# Designing a minibinder for a Shimia dehydratase domain

A phenylalanine sits on a helix of our target, a FAS1-like dehydratase domain-containing protein from Shimia. The surrounding site takes in a second helix, a β-strand and nearby loops, and facing it is a 91-residue minibinder. Every structure here is predicted, and every verdict on binding is computed from those models rather than measured.

Target sequence: MGIFDRSTEGHVTPPVEVTLERGAIAFFAETIGEADPVHLDADAAQAAGHPDVLAPATYAVVVGTFAGQKAARQDQPDLLTLINGDLRVLLHGTEAYDYHGPMYAGDTVSVQNEVTGFSDPKGGKLEIAHVTTRITHAERGPIVTATRGIIHRLG

Starting binder: GFKIIKIKEVEVIRIFVKKPIIKKSQAEDYEFMLKIFKKAYKEAKEIAEEMGLVVDPLLEYGLAKVDDPDKYLLYIAVYLIKEPDAYKELN

Computed backbone of the complex, before any changes:
């Protein structure tokens, strides 16, 4: 007996646009101890040949989070709400990333999720929602494809 | 310019490090939030070390509604990985 809403299998969320901001990138970089000034300062980034502050690759997770928050404000469920995820029992997950290019401050990217399936390993003690997240740029094309496993520990 | 076509796959273990209840005013306070996030990241490194893993250089987070309209549940999660240089060539 699982918690996820299995009826969402095959659902593809409407795309949500996120614009990357210098301050948010710098905050993230500072949090994780990323010291390279290309992630903190536009002049440094431009001197290094970037169009603006360079988002660390893992900032893609933050972009996904912002997209979910924006969707919620527009009366669309974020991914966790859509699949009836329960934060209190999310213990472990898996993710596989396919990186195609960088993101910079000033970029607007589109985020879309697809619920690709569900599984019940360990005799139903675990419940896994399988999701693909795609981040794309209108001009540069795919940026990140993340294949995610969202896990409930039930027993 | 910068051009990357390389595909990189990393299996991760997601864990929640912190789930405090905070005020809306705290959620808008840069220094307050930075302090919580840095502390969460430090704690994540300690957990990873005990498991023989490393922390992916990221934090997943969000603000969830609670009964009090002037507060949020802040959740902070990290991903633990076996391959510490997974993002070196992209940063």

Each mutant is compared with the parent sequence, the best design up to that point. Substitutions are always in the binder.

## I13Q and L58T

What happens when strand residue Ile13 and loop residue Leu58 both turn polar? The mutant ranks higher and becomes the parent sequence. Like the leucine, the binder's new Thr58 lies against target Phe28, Thr58 and Val61, but it adds a hydrogen bond to the backbone of target Thr58. Position 13 only grazes target Gly93 either way. The added bond is a plausible cause, though the substitutions are not separated.

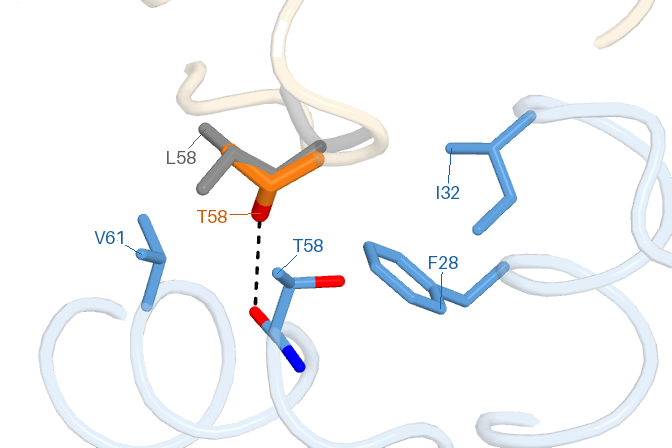
L58T beside target Phe28, Ile32, Thr58 and Val61, with the old side chain gray, the new one orange and target residues blue. Throughout, dashed lines are the polar contacts of just the one model drawn; the text counts only contacts that most of the models share.

## V10I and F37N

How does isoleucine at strand position 10 fare alongside asparagine at helix position 37? The pair comes out ahead in the prediction, and both carry forward. The contacts don't explain why. Binder Val10 has a backbone bond to target Tyr97 and touches Tyr99, while Ile10 finds no steady partner. Asn37 only brushes target Phe27 and Thr31, where Phe37 rests firmly.

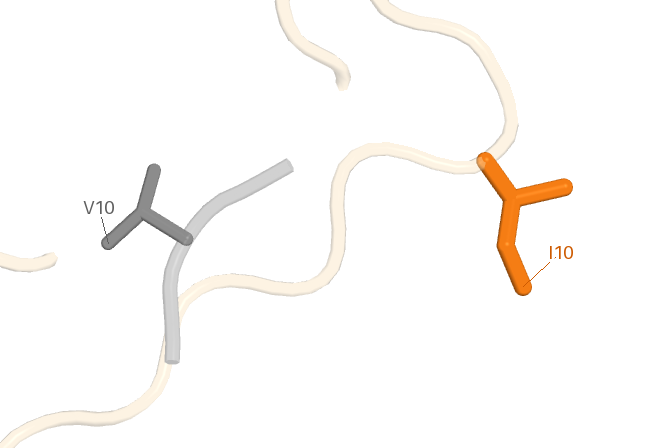
V10I, with the old binder overlaid on the new pose and no target residue near enough to draw.

## F2Y

Does a hydroxyl on loop residue Phe2 matter? The ranking is essentially unchanged, so the parent sequence stays. Tyr2 reaches target Arg140 where the phenylalanine has no steady contact, but this brings no evident gain.

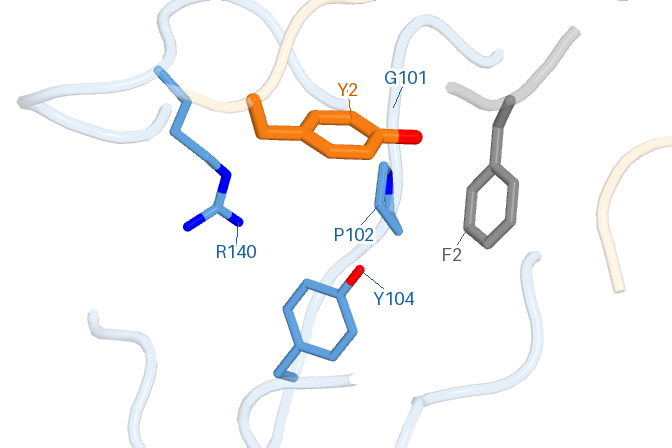
F2Y near target Gly101, Pro102, Tyr104 and Arg140, with the old binder overlaid on the new pose.

## K3E and Y41M

What about reversing the charge at loop position 3 and putting methionine at helix position 41? This is expected to hurt, and neither is kept. Position 3 has no stable contact before or after, and Met41 meets target Ile32 as the tyrosine does. Binder Pro57 slips off target Thr58, which may outweigh new contacts with target Leu87.

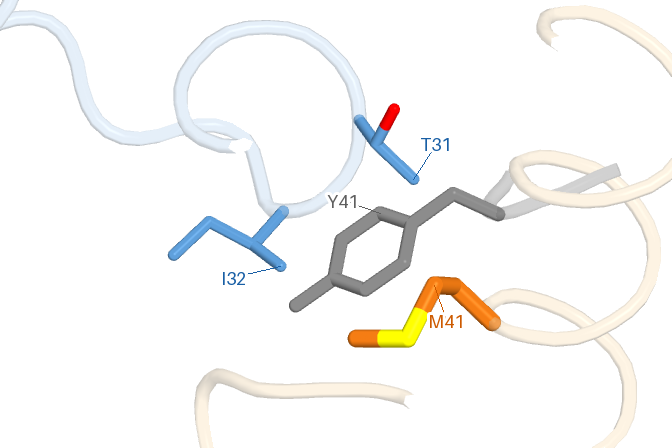
Y41M beside target Thr31 and Ile32.

## K6Y and Y41F

And if strand residue Lys6 becomes tyrosine while Tyr41 becomes phenylalanine? The mutant ranks far lower. Neutral Tyr6 gives up the lysine's salt bridge to target Asp98 and merely skims Tyr97 and Tyr99. Phe41 still touches target Ile32, but binder Tyr87 and Leu90 lose target Tyr99. The missing charge pair is a suspect, though either substitution could contribute.

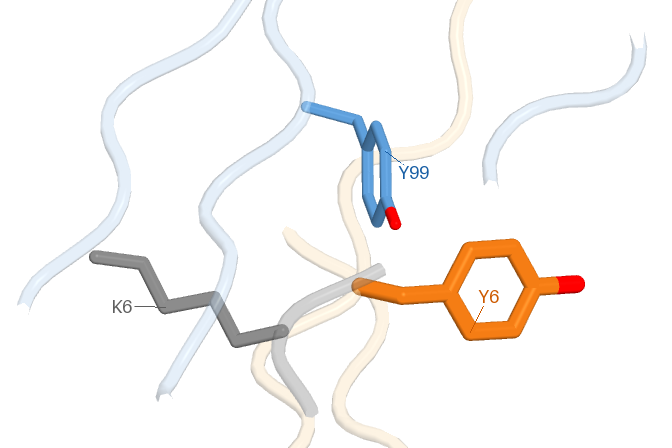
K6Y near target Tyr99, with the old binder overlaid on the new pose.

## Y30A

Can alanine stand in for helix residue Tyr30? The substitution is predicted to destabilize the complex severely. In the parent sequence, the tyrosine leans on target Phe27; with alanine, the binder cannot be placed reliably. A methyl group probably covers too little of that aromatic ring.

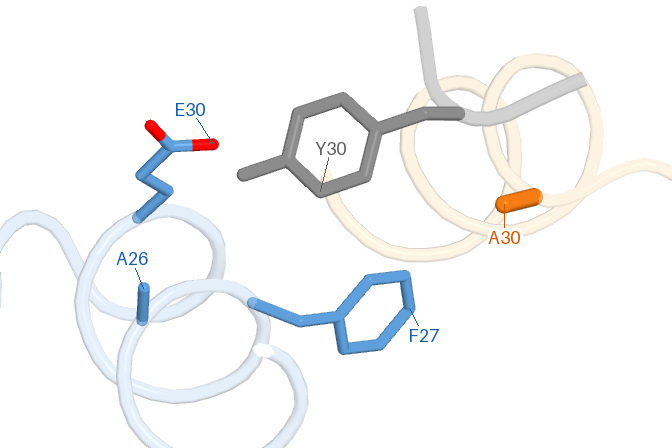
Y30A beside target Ala26, Phe27 and Glu30.

## L59Y

What does tyrosine do in place of loop residue Leu59? It comes out behind in the prediction. The leucine lightly touches target Phe28, Thr31 and Val62, whereas the tyrosine presses against Phe28, Thr31 and Ile32. Binder Pro57 loses its packing with target Thr58, however, so the bulkier ring may unsettle its own loop.

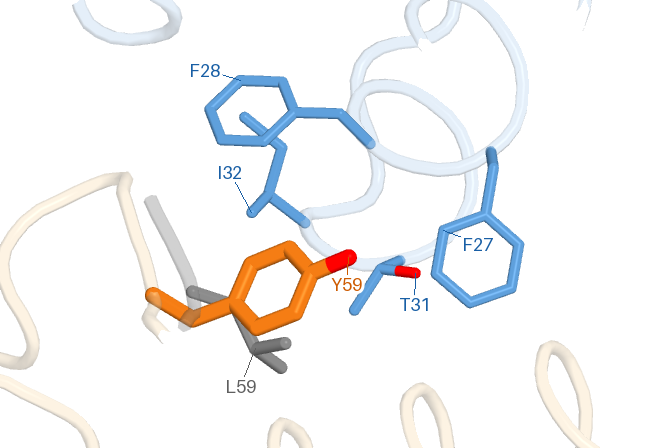
L59Y among target Phe27, Phe28, Thr31 and Ile32.

## I7M and T58L

Suppose strand residue Ile7 becomes methionine and position 58 reverts to leucine? The mutant ranks much lower, with no trustworthy binding arrangement. Ile7 has no steady target contact in the parent sequence, while leucine lacks the hydroxyl with which binder Thr58 can bond to the target backbone. That fits the earlier L58T result, but the starting design docks with leucine, so Met7 may share the blame.

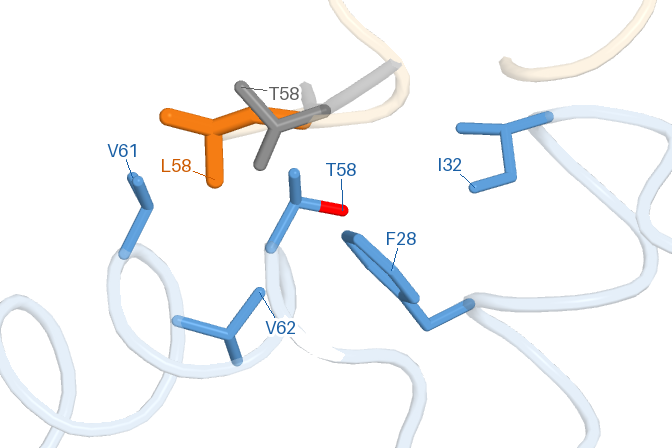
T58L overlaid on the earlier pose, near target Phe28, Ile32, Thr58, Val61 and Val62.

## L34F

How does phenylalanine compare with leucine at helix position 34? It is expected to hurt. The ring keeps the leucine's contacts with target Phe27 and Glu30 and adds Thr31, yet binder Pro57 again comes away from target Thr58. Extra bulk here may change how the binder sits.

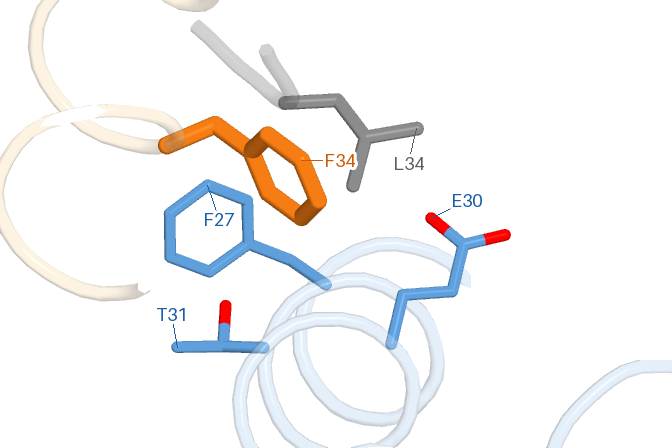
L34F against target Phe27, Glu30 and Thr31.

## R14Q and L34Y

What if position 34 takes tyrosine and strand residue Arg14 takes glutamine? The pair falls far behind in the prediction, and its placement is uncertain. In the parent sequence, Arg14 just brushes target His92 and Leu34 nestles against target Phe27 and Glu30. Crowding at 34 would agree with L34F, though R14Q cannot be cleared.

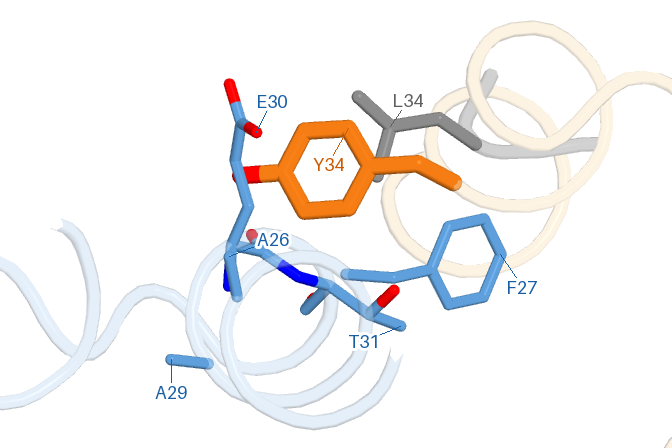
L34Y overlaid on the earlier pose, near target Phe27, Glu30 and Thr31.

## D56F

What comes of swapping loop residue Asp56 for phenylalanine? The substitution is predicted to stabilize the complex and joins the parent sequence. Aspartate hardly reaches target Thr58, while the ring lies against both Thr58 and Tyr97, a surface suited to a nonpolar partner. Binder Ile5 and Ile7 also gain backbone hydrogen bonds to target Tyr99 and Tyr97. This strand pairing plausibly outweighs contacts lost by binder Tyr87 and Asn91.

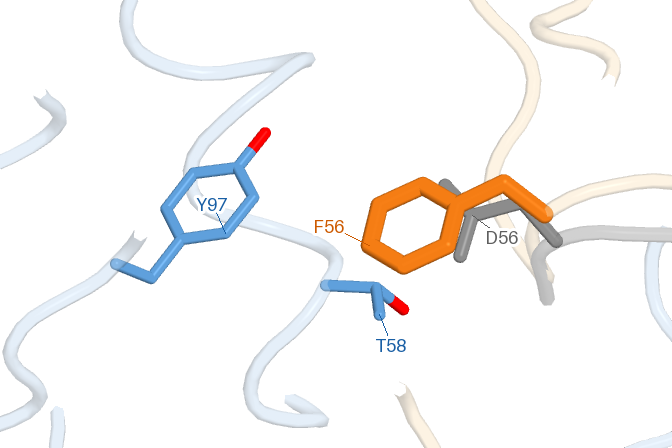
D56F beside target Thr58 and Tyr97.

## K6N and Y41L

How do asparagine at 6 and leucine at 41 fare together? They rank lower. Asn6 leaves the lysine's partner, target Asp98, and only grazes Ala96 and Tyr97. Leu41 keeps target Ile32 and adds Thr31, but the backbone bonds from binder Ile5 and Ile7 disappear. Lys6 may help align that strand, although Y41L clouds the attribution.

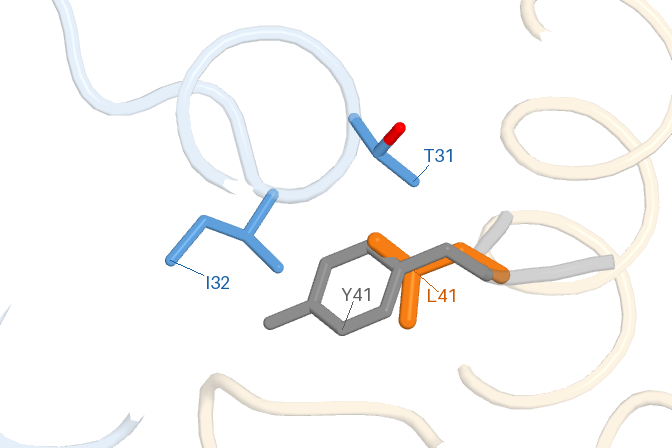
Y41L beside target Thr31 and Ile32.

## I5E

Can glutamate replace strand residue Ile5? It comes out behind in the prediction. The backbone bond to target Tyr99 goes, as does binder Ile7's bond to Tyr97, and binder Phe2 loses target Tyr99 and Pro102. Isoleucine favors β-strands more than glutamate does, which may explain the unzipping.

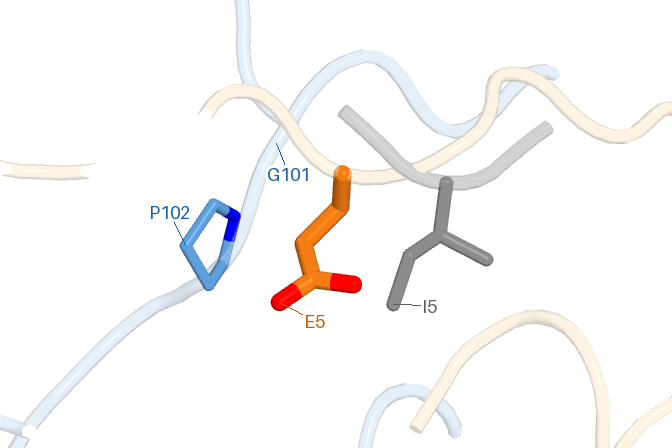
I5E near target Gly101 and Pro102, with the old binder overlaid on the new pose.

## I4M

What about methionine for loop residue Ile4? It is expected to help and is carried forward. Met4 keeps the isoleucine's contact with target His100 but lets go of Tyr99. Elsewhere, binder Lys6 regains its salt bridge to target Asp98, and binder Arg14 and Asn91 bond to the backbones of target Leu91 and Thr58, respectively. The flexible, unbranched side chain may let the neighboring strand settle.

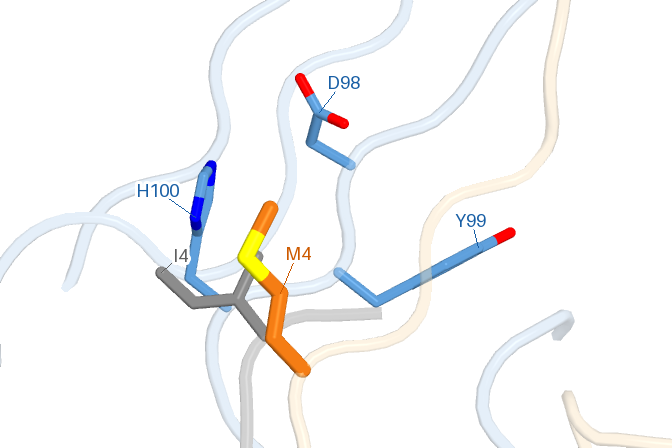
I4M beside target Asp98, Tyr99 and His100.

## L34N

How does a small polar asparagine do at position 34? It is predicted to destabilize the complex greatly. Asn34 holds neither of the leucine's partners, target Phe27 and Glu30. The binder shifts, and its Tyr30 and Met33 also leave Phe27, suggesting that leucine anchors a shared hydrophobic patch.

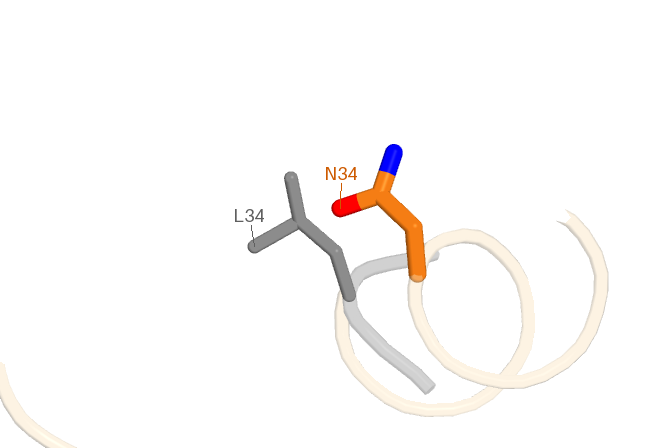
L34N, with the old binder overlaid on the new pose and no target residue near enough to draw.

## What the predictions favor

The best design carries I4M, V10I, I13Q, F37N, D56F and L58T. It ranks far higher than the start, with a confidently predicted interface.

Final binder: GFKMIKIKEIEVQRIFVKKPIIKKSQAEDYEFMLKINKKAYKEAKEIAEEMGLVVFPTLEYGLAKVDDPDKYLLYIAVYLIKEPDAYKELN

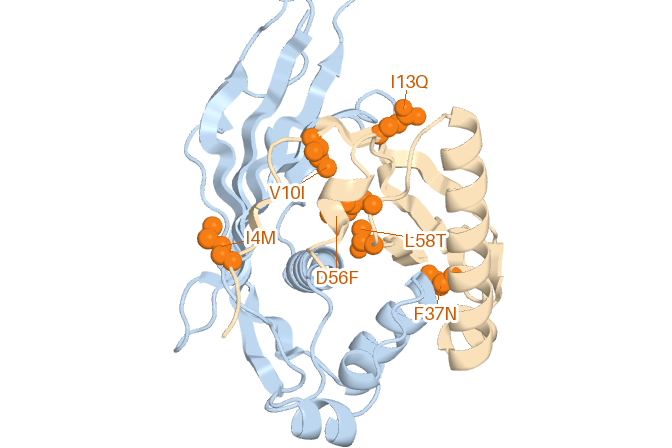
The final complex, with the target pale blue, the binder pale orange and the substituted side chains as orange spheres.

Along the target strand, the predictions favor backbone pairing: binder positions 5, 7, 10, 12 and 14 bond to target Tyr99, Tyr97, Glu95, Gly93 and Leu91. They prefer strand-friendly isoleucine at 5, methionine at 4 against target His100 and, less certainly, a positive charge at 6 facing target Asp98.

Around target Phe27, the models favor nonpolar cover, with an aromatic ring at binder position 30 and a medium-sized leucine at 34. Tyr41 sits on target Ile32, though its replacements are never tested alone. In the binder loop, an aromatic at 56 suits target Thr58 and Tyr97, and a small hydrogen-bonding threonine at 58 appears useful.

The predictions argue against glutamate at 5, alanine at 30, asparagine at 34 and bulky rings at 34 or 59. Those rings add local contacts but cost the packing of binder Pro57, so judge each substitution by the whole interface.